Mutating a minibinder against a DUF2283 protein

A methionine sits on one strand of the target, offering a flexible, oily side chain on a face dotted with acidic residues. The target is a DUF2283 domain-containing protein from Actinomycetes, possibly just one domain of it, and the binder is an 83-residue minibinder.

Target sequence: MRMTLDPAADAAYVELAGAEHRSVENITVDRPDGMIVLDFDADGHLLGVELLGAQVLLPPDALADADRL

Starting binder: DKKKYDKKITRKAEAILQEIRNETFAGRFRKKLENPYEIRKKINEFIDFLETNPELFSPEDYRLMIKRAKLFRKRIESIIAKQ

The binder meets the target with its first and third helices, the third passing over that methionine, Met35. All structures here are predictions, and every statement about binding is computed from them rather than measured. Mutations are always in the binder, and each variant is built on, and compared with, the best design so far.

The first variant carries Leu71Ile, in helix 3, where leucine rests against the target's Gly34, Met35 and Leu52. This mutation tends to worsen predicted binding. Isoleucine reaches the same residues, but the binder's Lys67 and Phe72 lose contact with target Asp33 and Leu52, respectively. Branching next to the backbone may alter how the helix seats, and leucine stays.

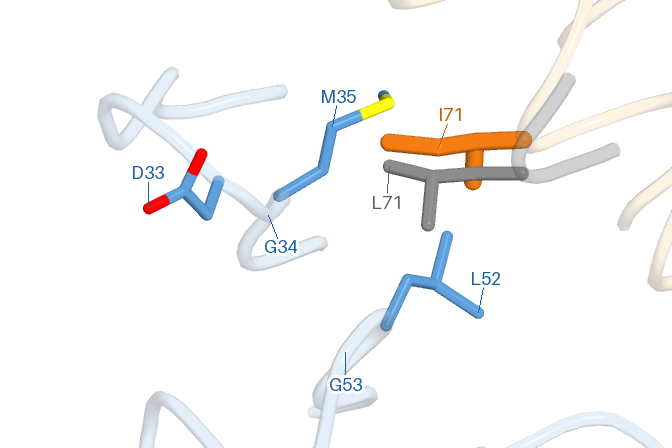
Leu71Ile near target Gly34, Met35 and Leu52, with the old side chain gray, the new one orange and target residues blue. Each close-up shows one of several predicted models, with close polar atoms joined by dashes; only those that persist from model to model count as bonds in the text.

Arg75Lys changes a helix 3 residue that forms a salt bridge with the target's Glu50. The variant is predicted to bind more tightly than the starting design, and it is carried forward. Lysine keeps the bridge, so the contacts do not explain the gain; its smaller charged tip may simply fit more easily.

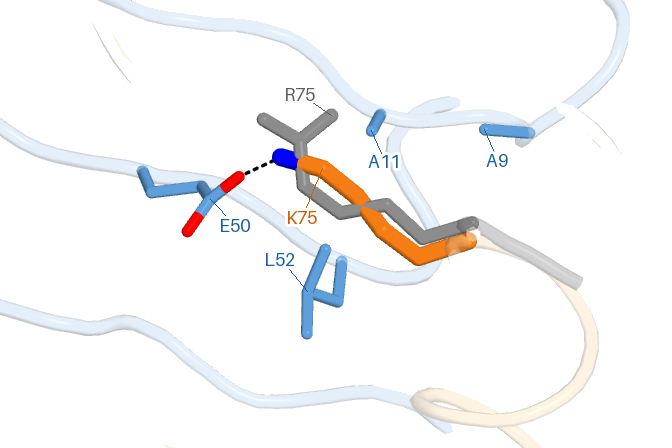
Arg75Lys among target Ala9, Ala11, Glu50 and Leu52.

Lys82Arg makes the opposite swap at the end of helix 3, where lysine pairs with the target's Asp6. Taken on its own, it appears neutral for modelled binding. Arginine makes the same salt bridge, suggesting that either positive group serves. Lys82 remains.

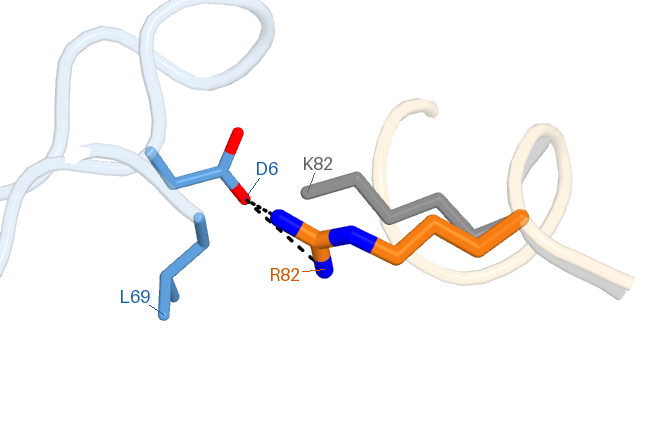
Lys82Arg with target Asp6 and Leu69.

Gly27Ile and Arg28Ser come together in helix 1. The glycine has no lasting target contact, while the arginine bridges to target Glu15, touches Ala19 and lies near the like-charged Arg2. The pair is computed to be affinity-enhancing, and both are kept. Neither new residue holds on to the target, but the binder's Arg21 trades hydrogen bonds to target Asn26 and Thr28 for contact with Val37 and salt bridges to Asp39 and Glu50. That shift, relief of repulsion or a firmer helix without glycine could each contribute, and the credit cannot be divided.

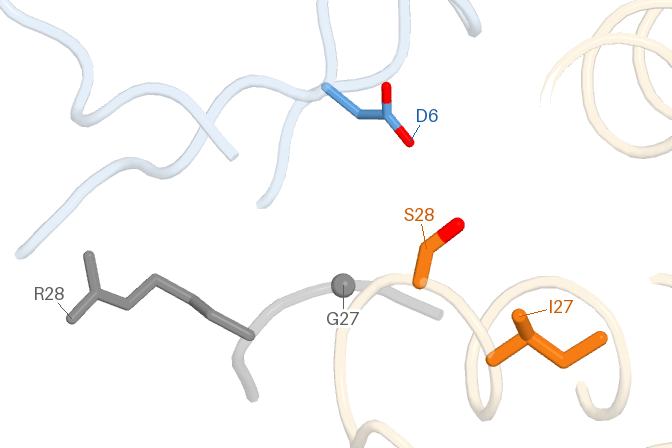
Gly27Ile and Arg28Ser, with the old binder laid onto the new pose and target Asp6 drawn.

Phe29Met and Leu71Val alter a helix 1 ring lying against target Tyr13 and the leucine over target Gly34, Met35 and Leu52. Predicted affinity turns out lower, so neither is adopted. Methionine still touches Tyr13, whereas valine falls short of Gly34. The lost reach is a plausible cause, though this variant cannot separate the two mutations.

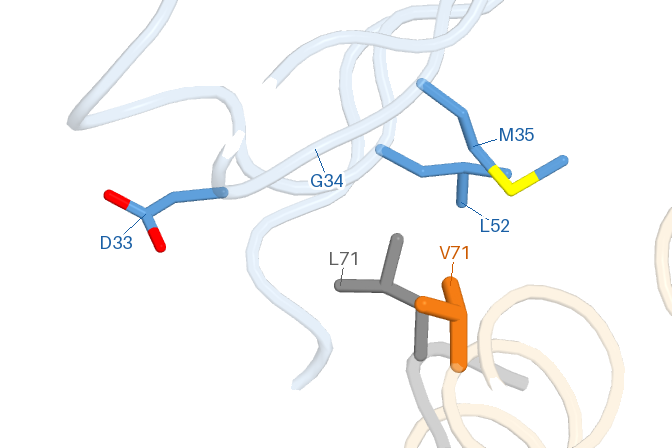
Leu71Val beside target Asp33, Gly34, Met35 and Leu52.

Arg30Val and Lys75Leu remove two positive charges. Arg30, in helix 1, has no settled partner at this stage, while Lys75 touches target Ala9 and pairs with Glu50. The combination is unfavorable for predicted binding and is dropped. Val30 finds no partner, and Leu75 only grazes target Ala9, Ala11, Glu50 and Leu52. Losing the salt bridge probably matters, although valine is also a poor helix former.

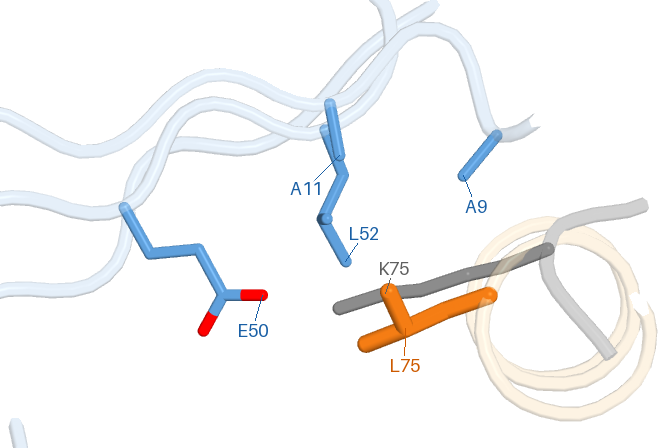
Lys75Leu among target Ala9, Ala11, Glu50 and Leu52.

Consider Phe29Tyr, which adds a hydroxyl to the ring resting on the target's Tyr13. It tends to improve predicted binding and joins the best design so far. Tyrosine keeps that contact and also reaches target Glu50, which the binder's Phe25 stops touching. A polar tip may suit this border between an aromatic residue and a charged one.

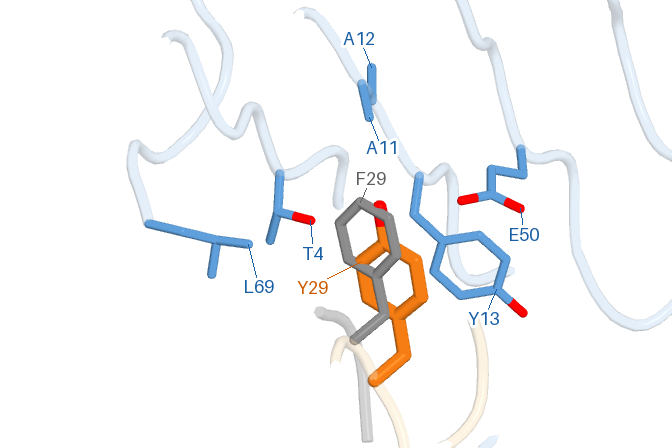
Phe29Tyr with target residues including Tyr13 and Glu50.

Arg30Pro is next, together with Lys82Arg. In the current model Arg30 forms a salt bridge with target Glu15 and touches Ala19, while Lys82 pairs with target Asp6. This complex is expected to hold less tightly than that of the best design so far, and the variant is set aside. Arg82 keeps its bridge, but Pro30 has no stable contact, and the binder's Gln18 loses its hydrogen bond to target Asn26. Since Lys82Arg was neutral earlier, suspicion falls on proline, which lacks the backbone NH used in helical hydrogen bonding.

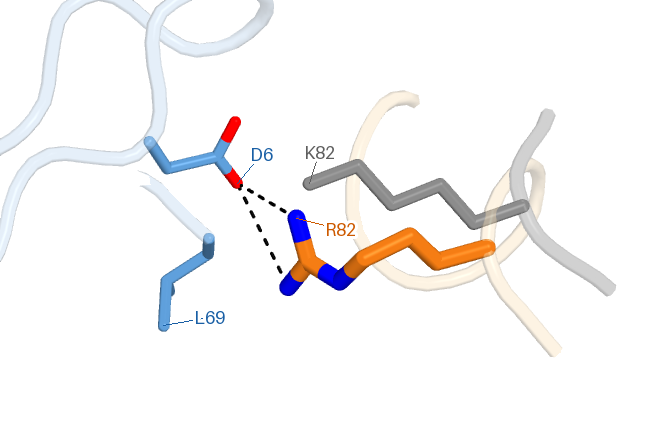
Lys82Arg near target Asp6 and Leu69.

Asn22Asp changes a helix 1 residue that brushes target Asn26, and Leu64Met changes a helix 3 residue lying against target Asp30. Taken together, they appear to disfavor binding strongly in the prediction, and neither is kept. Asp22 gains a hydrogen bond to Asn26 and Met64 hardly reaches Asp30, while the binder's Arg21 and Arg30 lose their bridges to target Asp39 and Glu15. A new negative charge facing an acidic surface may cost more than a hydrogen bond returns.

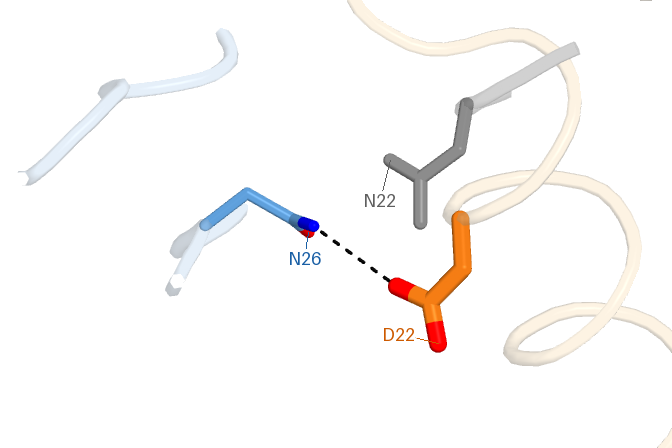
Asn22Asp beside target Asn26.

Arg68His replaces a helix 3 arginine that lies along target Thr28 and Met35 and pairs with Asp30. The prediction marks it as affinity-reducing, so arginine stays. Histidine still touches Met35, but it loses Thr28 and offers Asp30 a hydrogen bond in place of the salt bridge. Being shorter and mostly uncharged, it is probably a poorer partner for the acid.

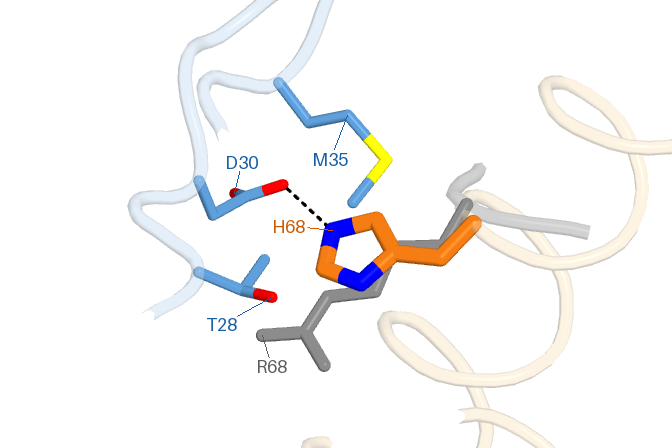
Arg68His with target Thr28, Asp30 and Met35.

Leu71Val now comes alone, shortening the side chain that covers target Gly34, Met35 and Leu52. Computed affinity turns out far lower, and leucine is retained. Valine again misses Gly34, and the binder's Lys74 and Tyr29 lose contact with target Ala9 and Glu50, respectively. With the isoleucine result, this suggests that the patch needs leucine's length and shape as well as its oiliness.

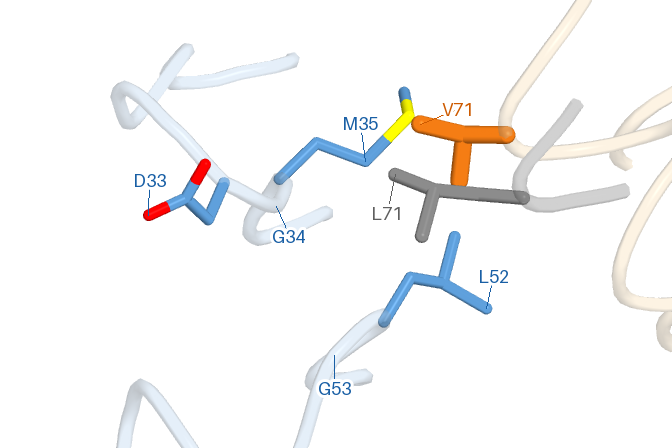
Leu71Val against target Gly34, Met35 and Leu52.

Glu23Ala removes a helix 1 charge that has no regular partner on the target. It is neutral for predicted binding and is not adopted. Alanine makes no lasting contact either, as one would expect of a position outside the interface.

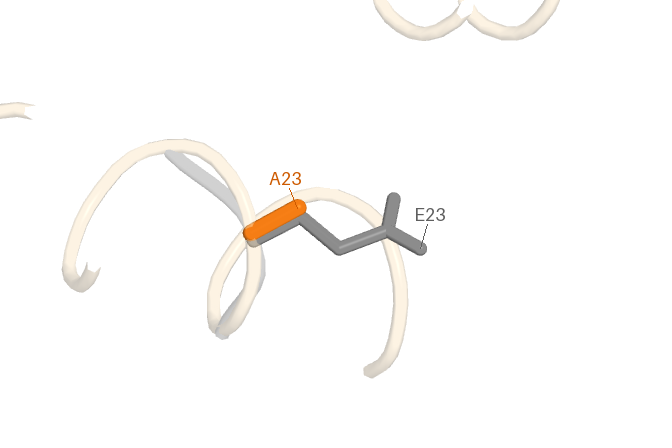
Glu23Ala, with no target residue close enough to be drawn.

Consider Arg11Lys with Leu64Met: Arg11, in helix 1, does not engage the target, and Leu64 leans on target Asp30. The pair tends to leave modelled binding alone, and the design stays as it is. Lys11 remains unengaged and Met64 only skims Asp30. Methionine thus seems tolerated, which points to Asn22Asp as the likelier cause of the large drop when those two were combined.

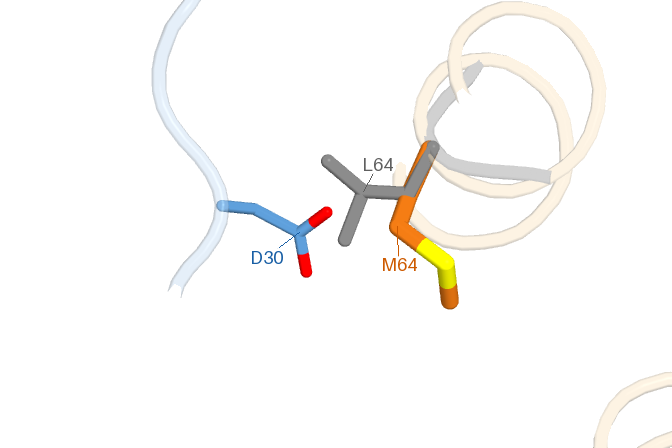
Leu64Met beside target Asp30.

Tyr29Gln takes away the ring that lies against target Tyr13 and Glu50. The variant is predicted to bind about as tightly as the best design so far, which keeps its tyrosine. Glutamine makes only glancing contact with Tyr13, the binder's Phe25 returns to Glu50, and the binder's Arg30 lets go of target Glu15 and Ala19. Neither the ring nor those Arg30 contacts seem essential; the polar tip shared by glutamine and tyrosine may be what counts, or Phe25 may compensate.

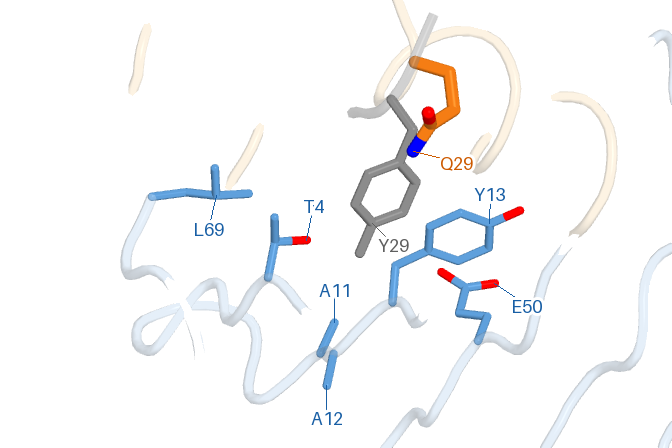
Tyr29Gln with target residues including Tyr13 and Glu50.

Phe72Val shrinks a helix 3 side chain that presses on the target's Met35 and Leu52. By itself, it appears to disfavor computed binding strongly, and it is discarded. Valine loses Met35 and scarcely reaches Leu52, probably leaving part of this hydrophobic patch uncovered.

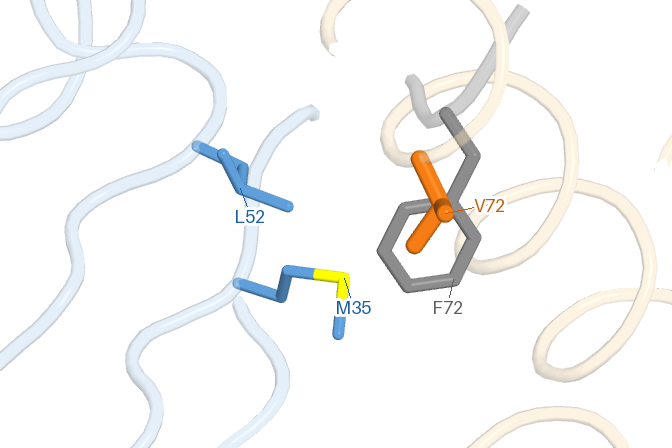
Phe72Val facing target Met35 and Leu52.

Met65Phe puts a ring at a helix 3 position with no persistent target contact. It is computed to be affinity-neutral, and methionine remains. Phenylalanine finds no partner either, so extra hydrophobic bulk seems to bring nothing where it cannot meet the target.

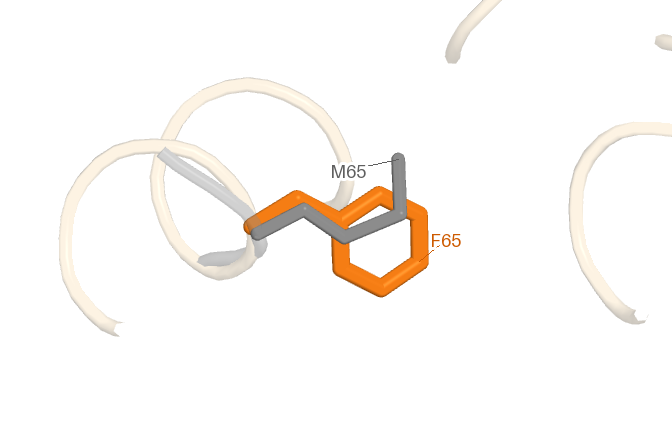
Met65Phe, with no target residue near enough to show.

Lys4His alters a loop residue near the binder's amino terminus that has no steady hold on the target. Predicted affinity turns out essentially unchanged, and lysine stays. Histidine also sits apart from the interface, which likely accounts for the indifference.

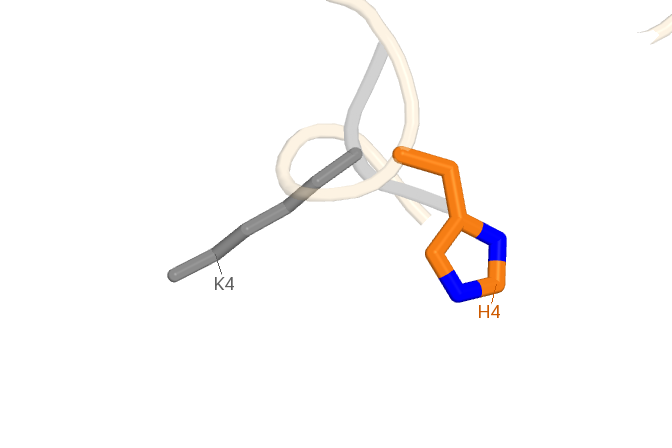
Lys4His, with no target residue within drawing distance.

Leu71Glu puts an acid in place of the leucine on target Gly34, Met35 and Leu52. It is highly unfavorable for predicted binding and is not kept. The modelled placement is too uncertain for new contacts to be described. A reasonable inference is that a carboxylate pays heavily to shed water against an oily patch, especially with target acids nearby.

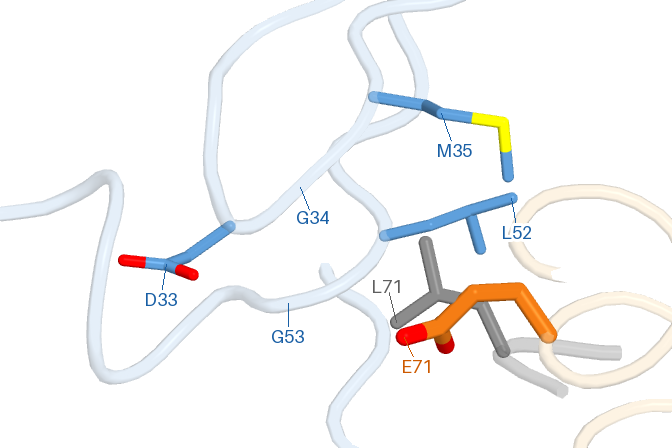
Leu71Glu with target Asp33, Gly34, Met35 and Leu52.

Consider Leu71Val with Lys82Asn, changing that same leucine and the lysine paired with target Asp6. Together they tend to worsen predicted binding greatly, and neither is carried forward. Valine once more loses target Gly34, while Asn82 gives up the salt bridge and touches target Ala8. Leu71Val alone already gives a large drop, so the cost of losing this bridge cannot be judged.

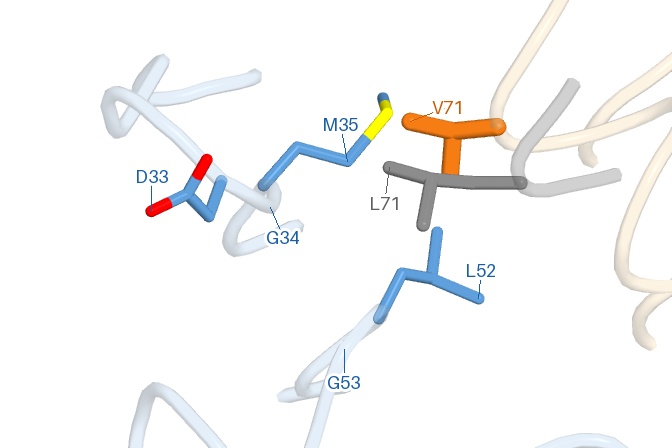
Leu71Val near target Gly34, Met35, Leu52 and Gly53.

The best design overall carries Gly27Ile, Arg28Ser, Phe29Tyr and Arg75Lys. It is predicted to bind far better than the starting design, and its interface is modelled with confidence.

Final binder: DKKKYDKKITRKAEAILQEIRNETFAISYRKKLENPYEIRKKINEFIDFLETNPELFSPEDYRLMIKRAKLFRKKIESIIAKQ

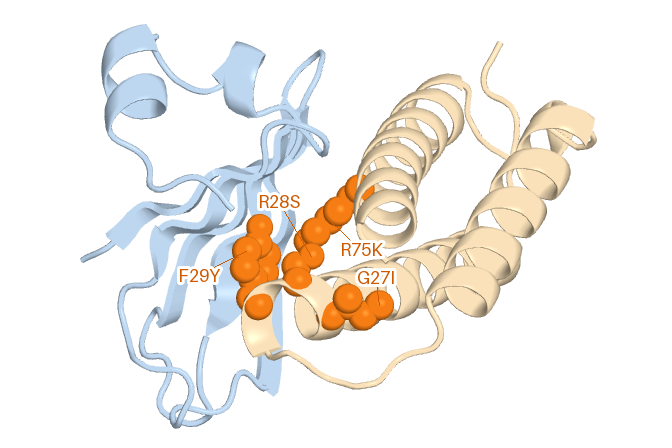
The whole final complex, with the target pale blue, the binder pale orange and the side chains that differ from the start as orange spheres.

The predictions favor a binder that covers the target's Gly34, Met35 and Leu52 with large, well-fitted hydrophobic side chains: leucine at binder position 71 and phenylalanine at 72. Around them, they favor positive charges facing the target's acids. Binder Lys67 and Arg68 meet target Asp30, binder Arg21 meets target Asp39 and Glu50, and lysine is preferred to arginine at binder position 75, also opposite Glu50. Either one serves at position 82, opposite target Asp6. The roles of Arg21 and Lys67 rest on modelled contacts alone, since neither is mutated. Beside target Tyr13, binder position 29 does well with a polar-tipped tyrosine or glutamine, and Ile27 with Ser28 is favored as a pair.

The same predictions argue against a shorter, beta-branched or acidic residue at binder position 71, a small one at 72, and giving up the salt bridge at 68. Less certainly, because the mutations come in pairs, they also argue against an uncharged residue at 75, an acid at 22 and a proline at 30.